# Fitting a minibinder to a MarR family regulator

The target, a DNA-binding MarR family transcriptional regulator from Hyphomicrobiales: MIEKAAESEAAKEDWPLLERPGFLARRLHQIHVSLFAERCAEFRITPLQYSLLSALSELGEADQTRLARAVAIDRTTTTGALKRLEVRGLLRRVTSDRDRRSQACRMTPAGAALLAAMEAAARSAHEATVEPLNPEEQATLIGLMKRAVAAHEDRLVSGMPST

The starting design, a 68-residue minibinder with two helices: MTENEKKIRKILEIVVSLHEQLEGAQFQLAQVARSPDADKEVMREIERIIDALENQMFDAYDLIVKLR

In silico complex, binder last:
């Protein structure tokens, strides 16, 4: 009786906030930031800084344009973040013989040691973000997110959400 | 939940808020840098704000570690 009245309400016709992909993505990101902070606090590394060091480790040597693309952040923000990581002694600039105007980055031994020391904690933070899902659901979610992101790759360079 | 665990949960809310502000400042830097008349002094001011937000996040991290 009451359930029939609840079903006749326009809840089925609403576009509830909790079903919107943009809202869900923002909430999941907030949850990940919290878990990353909880598990990685001792390393004093932000998620962006971790992504930059990870990308540099994968590439070996890369300039700011290549790193900006790898972490999906604009070049100016990336250049500033790299300068602050260099001040901390975690990476250094190297001169390229190909283009003296463009300087590449390499991790220092301290940067490599930090990245290695935090790997288990950082992996744990990512695993915890999706842990309530079973392994098949996790793989499906990651696969679907990758597909959605790949379809919009040209938008990623400018898109740091402010909301 | 212990008293320290309650405090850590509140500090984590602050970290999430600081991270949102950090992302907003990064977006603002990107927007200013794309302008044909990009103002270098404004860009440097935004980078100082980014640096200050990062340091506040690290101060919050230090409190989390201390409370464990």
């Amino acid at each position: 009786m009451i359930e029939k009245a609840a079903e006749s309400e326009a809840a089925k016709e609403d576009w509830p906030l909790l079903e919107r992909p943009g809202f869900l993505a923002r909430r999941l990101h907030q949850i990940h930031v919290s878990l990353f902070a909880e598990r990685c606090a001792e390393f004093r590394i932000t998620p962006l800084q971790y992504s930059l060091l990870s990308a540099l480790s994968e590439l070996g040597e890369a300039d700011q344009t290549r790193l900006a693309r790898a972490v999906a952040i604009d070049r100016t923000t990336t250049t500033g973040a790299l300068k602050r990581l260099e001040v901390r002694g975690l990476l250094r600039r190297v001169t390229s013989d190909r283009d003296r105007r463009s300087q590449a980055c390499r991790m220092t031994p301290a940067g490599a040691a930090l990245l290695a020391a935090m790997e288990a904690a950082a992996r744990s933070a990512h695993e915890a973000t999706v842990e309530p899902l079973n392994p098949e659901e996790q793989a499906t979610l990651i696969g679907l997110m990758k597909r959605a992101v790949a379809a919009h790759e040209d938008r990623l360079v400018s898109g740091m959400p402010s909301t | 939940m212990t008293e320290n665990e309650k405090k850590i949960r509140k500090i984590l809310e602050i970290v999430v808020s600081l991270h949102e502000q950090l992302e907003g400042a990064q977006f603002q830097l990107a927007q200013v840098a794309r302008s044909p008349d990009a103002d270098k002094e404004v860009m440097r001011e935004i980078e100082r704000i980014i640096d200050a937000l990062e340091n506040q996040m690290f101060d919050a991290y230090d409190l989390i570690v201390k409370l464990r």

The target's site includes a helical stretch around H29 to E42, the segment R44 to Q49, and a patch from D74 to R88. Every structure here is computed, and every gain, loss or tie is an estimate rather than a measurement. Each candidate edits the working design, the best binder so far, and is judged against it.

## The two helices and their connecting loop

Problem: What does L12R/E54R, one edit in each helix, do?

Solution: The modelled interaction gets much weaker, and no reliable placement emerges. Binder L12 originally rests against target A37 and E38, while E54 hydrogen-bonds to target Q49 and forms a salt bridge with R84. Reversing that charge plausibly repels R84, though the edits are not separated.

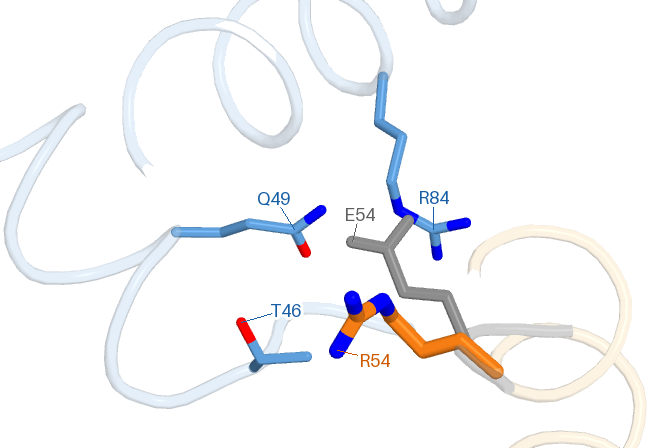
E54R is shown near target T46, Q49 and R84, with the old side chain gray, the new one orange and target residues blue. Dashes in these pictures mark polar contacts in a single prediction; the description keeps to bonds found in a majority of the models.

Problem: How does F27Y/V65H fare?

Solution: It is predicted to be harmless but no improvement, so the working design stays. Neither residue at binder position 27 makes lasting target contact. H65 keeps valine's contact with target E42 but loses A41, apparently at little cost.

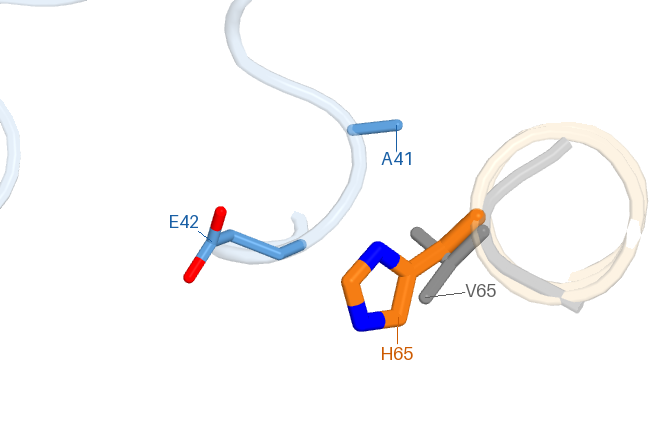
V65H is shown with target A41 and E42.

Problem: What follows from A30G in the first helix and D37P in the loop?

Solution: A30G/D37P is a much better predicted binder and becomes the working design. Binder A30 leaned on target D74, whereas glycine only grazes D74 and T77. Position 37 stays clear of the target, but binder E47 gains a salt bridge to target R84. Removing a methyl group may ease the fit, or proline may stiffen the loop.

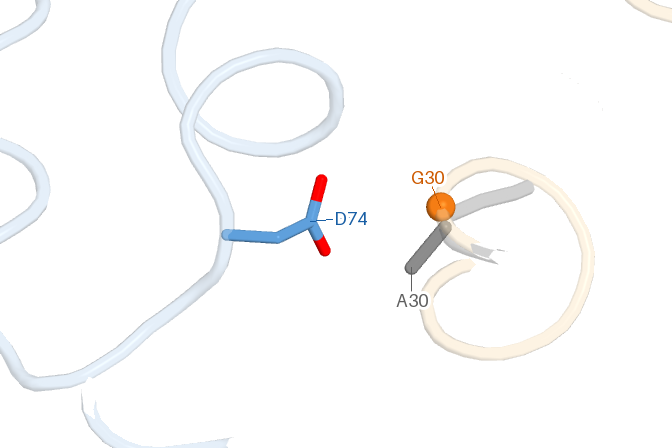
A30G is shown with target D74.

Problem: How does V15Q/E47A/V65P compare?

Solution: The modelled interaction weakens sharply. Binder Q15 still meets target A37, but A47 loses the bridge to R84, even as binder D51 gains one. P65 nearly lets go of target A41 and E42, and contacts with Q49 and T46 disappear. Proline lacks a backbone NH and may distort the helix.

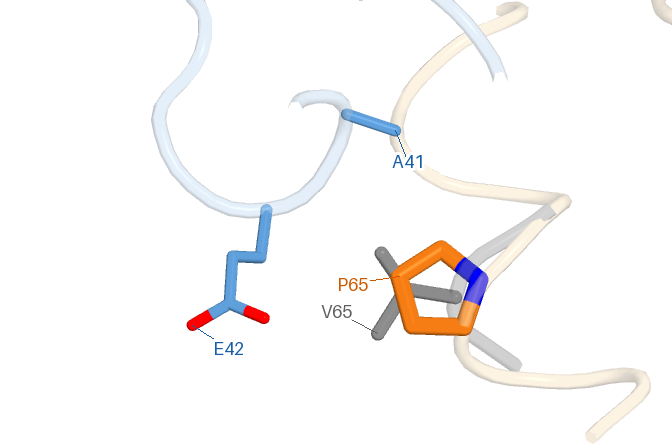
V65P is shown with target A41 and E42.

## Along the first helix and across to the second

Problem: What is the effect of Q26L/R68K?

Solution: The pair is predicted to be harmful. Binder L26 retains the contact and backbone hydrogen bond with target T77, and K68 still bonds to the backbone of target E38. Elsewhere, binder H19 gains a hydrogen bond to target H29, while F58 loses one to R44. These shifts offer no clear explanation.

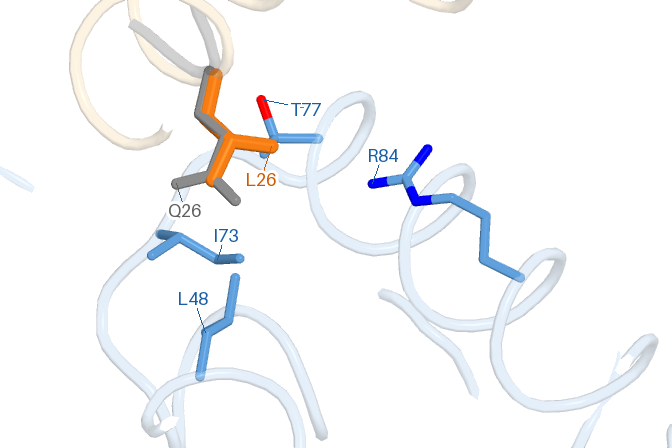
Q26L is shown with target L48, I73, T77 and R84.

Problem: What happens when L12A/E20D shortens two side chains?

Solution: Predicted binding is about unchanged, and the edits are not kept. Binder A12 touches target S34 and E38 instead of A37 and E38, while D20 loses glutamate's hydrogen bond to target Q30. New contacts may compensate, including a salt bridge from binder R9 to target E38.

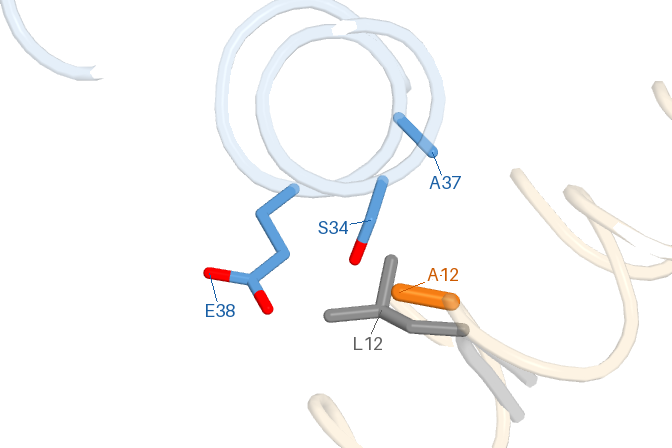
L12A is shown with target S34, A37 and E38.

Problem: What about L12R/A33T, both in the first helix?

Solution: This is a poorer predicted binder. Binder R12 trades leucine's contact with target A37 for hydrogen bonds to S34 and a salt bridge to E38. T33 adds a hydrogen bond to target T76, which alanine simply touched. Polar bonds may not repay the cost of shedding water. Since this L12R candidate still docks, E54R looks the likelier cause of the earlier lost placement.

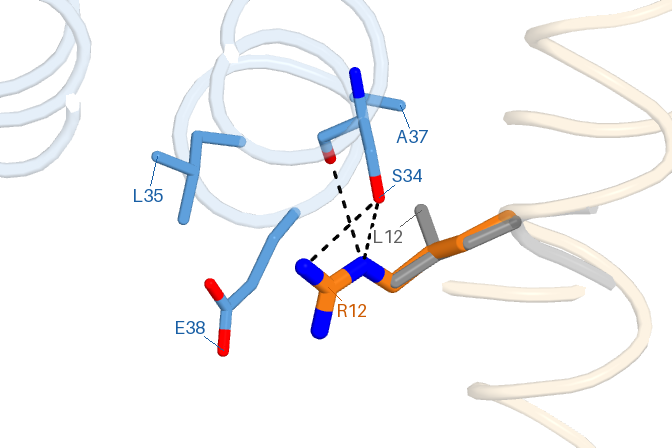
L12R is shown with target S34, L35, A37 and E38.

Problem: How does the second helix respond to D51S/F58V?

Solution: The modelled interaction gets weaker. Binder S51 scarcely reaches target R84, which aspartate lay against. F58 covered target R44, I45 and T46, but valine reaches only R44 and loses the backbone hydrogen bond. Binder E54 also releases target Q49. The smaller side chains probably leave this surface underfilled.

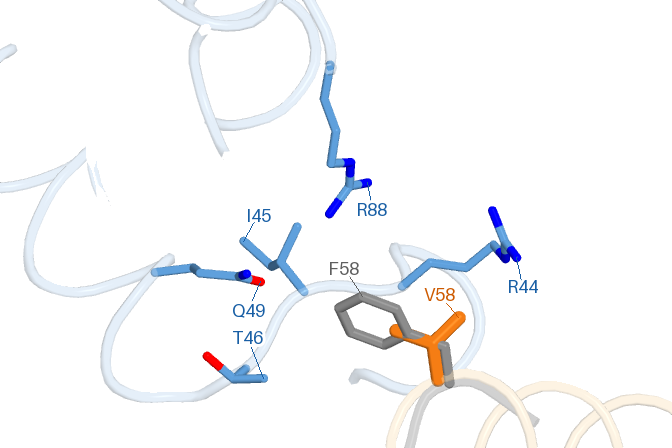
F58V is shown with target R44, I45, T46, Q49 and R88.

Problem: Where does H19N/G30A lead?

Solution: It yields a poorer predicted binder. Binder N19 keeps histidine's contact with target V33 but loses P47, and A30 again presses on target D74. The result fits a preference for glycine there, although either edit could be responsible.

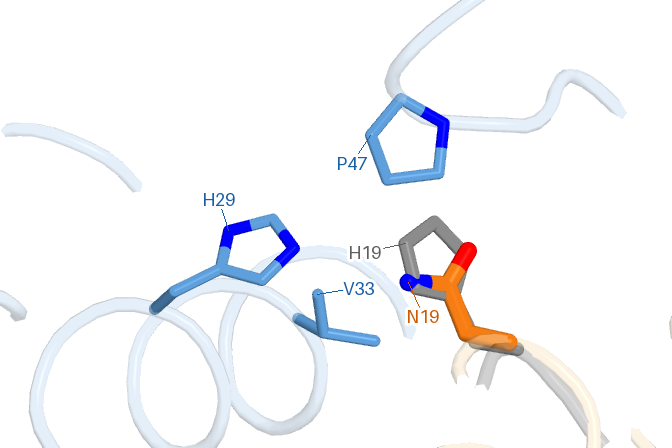
H19N is shown with target H29, V33 and P47.

## The surface around target R44 and R84

Problem: What does D51E/F58Y/K66A do in the second helix?

Solution: The modelled interaction gets stronger, and this becomes the working design. Binder Y58 stays against target R44, gives up I45 and T46, and hydrogen-bonds to Q49 and R88, while binder E54 loses its own bond to Q49. E51 still adjoins target R84, and position 66 has no persistent contact. Tyrosine's hydroxyl seems suited to this polar rim, but the credit belongs to the set.

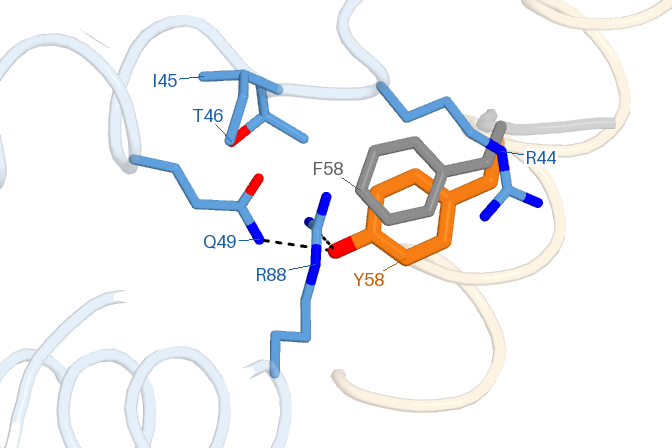
F58Y is shown with target R44, I45, T46, Q49 and R88.

Problem: How does L12F/R34Y/E51D fare?

Solution: Together these edits are predicted to be harmful. Binder F12 and D51 keep their predecessors' partners. Binder R34 only brushed target M160, whereas Y34 meets D74, T76 and G159 and hydrogen-bonds to T76. However, binder R68 loses its salt bridge to target E42, which may offset those gains.

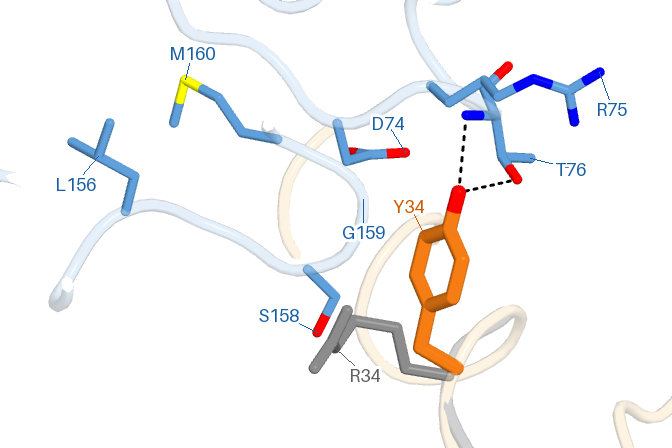
R34Y is shown with target D74, R75, T76, L156, S158, G159 and M160.

Problem: What comes of L29S/Y58W/V65F?

Solution: Predicted binding weakens. Binder L29 lay across target T76 and T77, but serine hardly reaches T76. W58 spreads over target R44, I45, T46 and Q49 without tyrosine's hydrogen bonds, and F65 keeps target E42 but loses A41. Contacts with target A37, P47 and R84 also slip, suggesting a poorer overall fit.

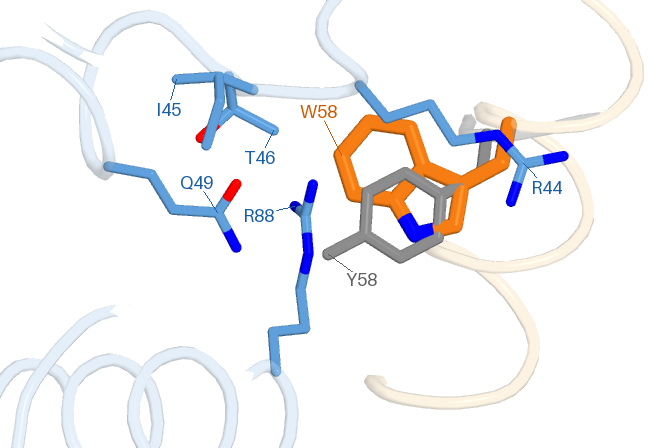
Y58W is shown with target R44, I45, T46, Q49 and R88.

Problem: What is the effect of E54D/M57Q, about one helical turn apart?

Solution: This is a far poorer predicted binder, with no dependable docked arrangement. Beforehand, binder E54 bridged to target R84 and M57 only skimmed target T46. Aspartate keeps the charge but is one carbon shorter, so reach may matter.

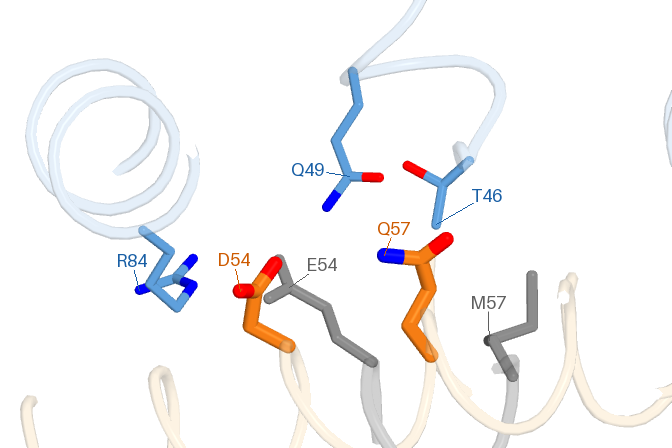
E54D/M57Q is laid onto the earlier design's pose, with target T46, Q49 and R84.

Problem: And V15Q/E54A?

Solution: The modelled interaction gets much weaker. Binder Q15 touches target A37 as valine did, but A54 loses R84, and so do binder E47 and E51. E54 may therefore anchor the whole acidic cluster. V15Q also appeared in an earlier large drop and could contribute.

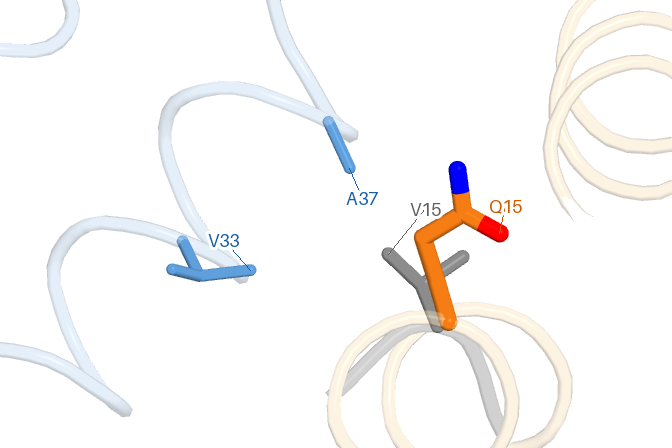
V15Q is shown with target V33 and A37.

## Contacts near target V33, A37 and T77

Problem: How does L12I/Q31R/I50M compare?

Solution: The combination is predicted to be harmful. Binder I12 shifts from target A37 to S34 while keeping E38. Position 31 remains out of contact, and M50 grazes target T77 as well as R84. Losing two salt bridges, binder E47 to target R84 and binder R68 to target E42, may explain the decline.

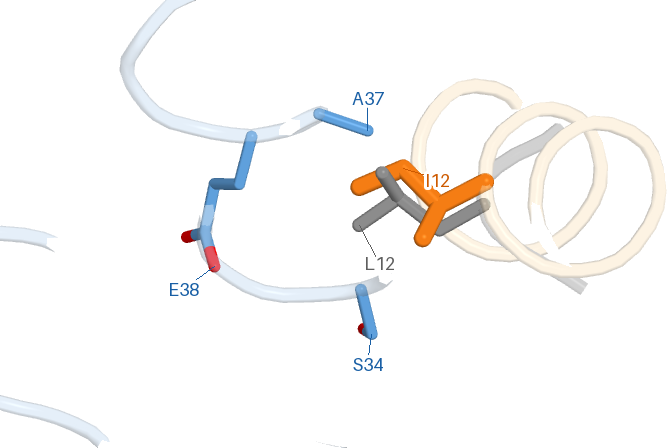
L12I is shown with target S34, A37 and E38.

Problem: What does H19N/L29Y do in the first helix?

Solution: It is predicted to be helpful and becomes the working design. Binder N19 again keeps target V33 and loses P47, while Y29 covers target T76 and T77 as leucine did. Binder V16 gains target V33, M57 regains T46, and Y61 hydrogen-bonds to the I45 backbone. The larger ring may reseat the binder, but H19N has not been tested alone.

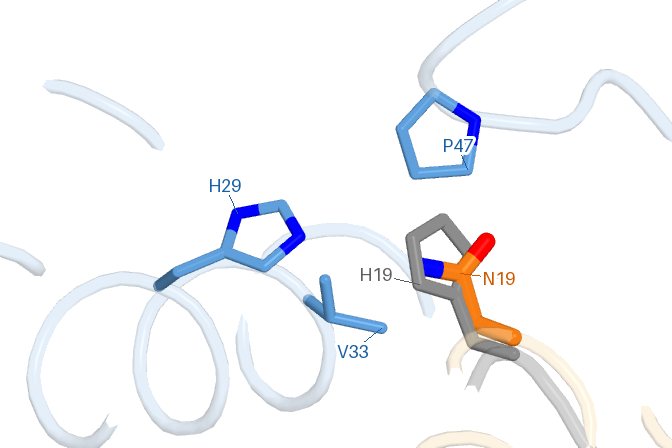
H19N is shown with target H29, V33 and P47.

Problem: What happens with N19R/E54Q?

Solution: The candidate is a much poorer predicted binder. Binder R19 still touches target V33. Q54 remains against target R84 but, being neutral, loses the salt bridge. Binder V16, Y29 and A33 lose contact with target V33, T77 and T76, respectively. Glutamine matches glutamate's length, so charge probably matters too.

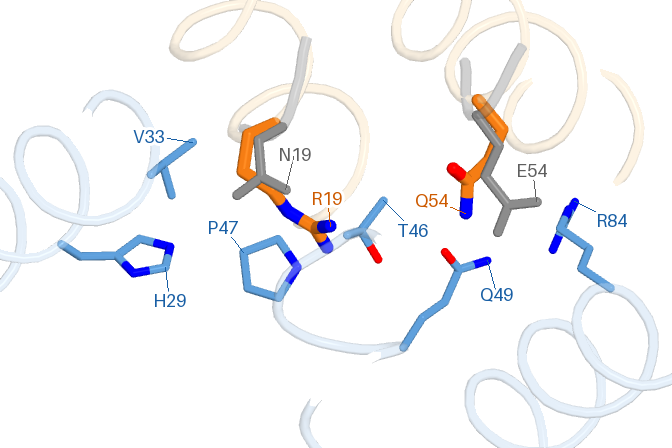
N19R/E54Q is shown with target H29, V33, T46, P47, Q49 and R84.

## What this target wants

The best design carries H19N/L29Y/A30G/D37P/D51E/F58Y/K66A and is a much better predicted binder than the start, with a confidently modelled interface.

Its sequence: MTENEKKIRKILEIVVSLNEQLEGAQFQYGQVARSPPADKEVMREIERIIEALENQMYDAYDLIVALR

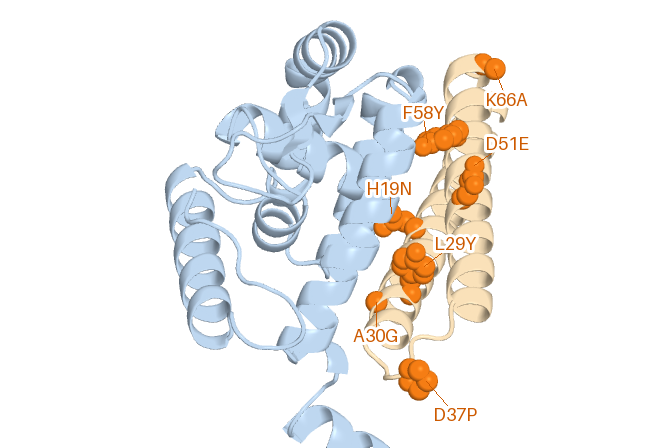
The final complex shows the target in pale blue, the binder in pale orange and side chains that differ from the start as orange spheres.

The predictions favor glutamate at binder position 54 facing target R84, supported by E47 and E51. Every candidate replacing E54 is far poorer, though each carries another edit. They also favor binder Y58 for bonding to target Q49 and R88, Y29 over target T76 and T77, and G30 together with loop P37.

Binder L12, V15, V16, Y61, I64 and V65 supply largely nonpolar contact along target Q30 to E42, while binder D62 and R68 pair with target R44 and E42. Positions 12, 20 and 65 tolerate some change.

The predictions argue against shortening, neutralizing or reversing the charge of E54 and, less firmly, against glutamine at 15, proline at 65 and small side chains at 29 or 58. Extra hydrogen bonds alone do not guarantee a better predicted binder.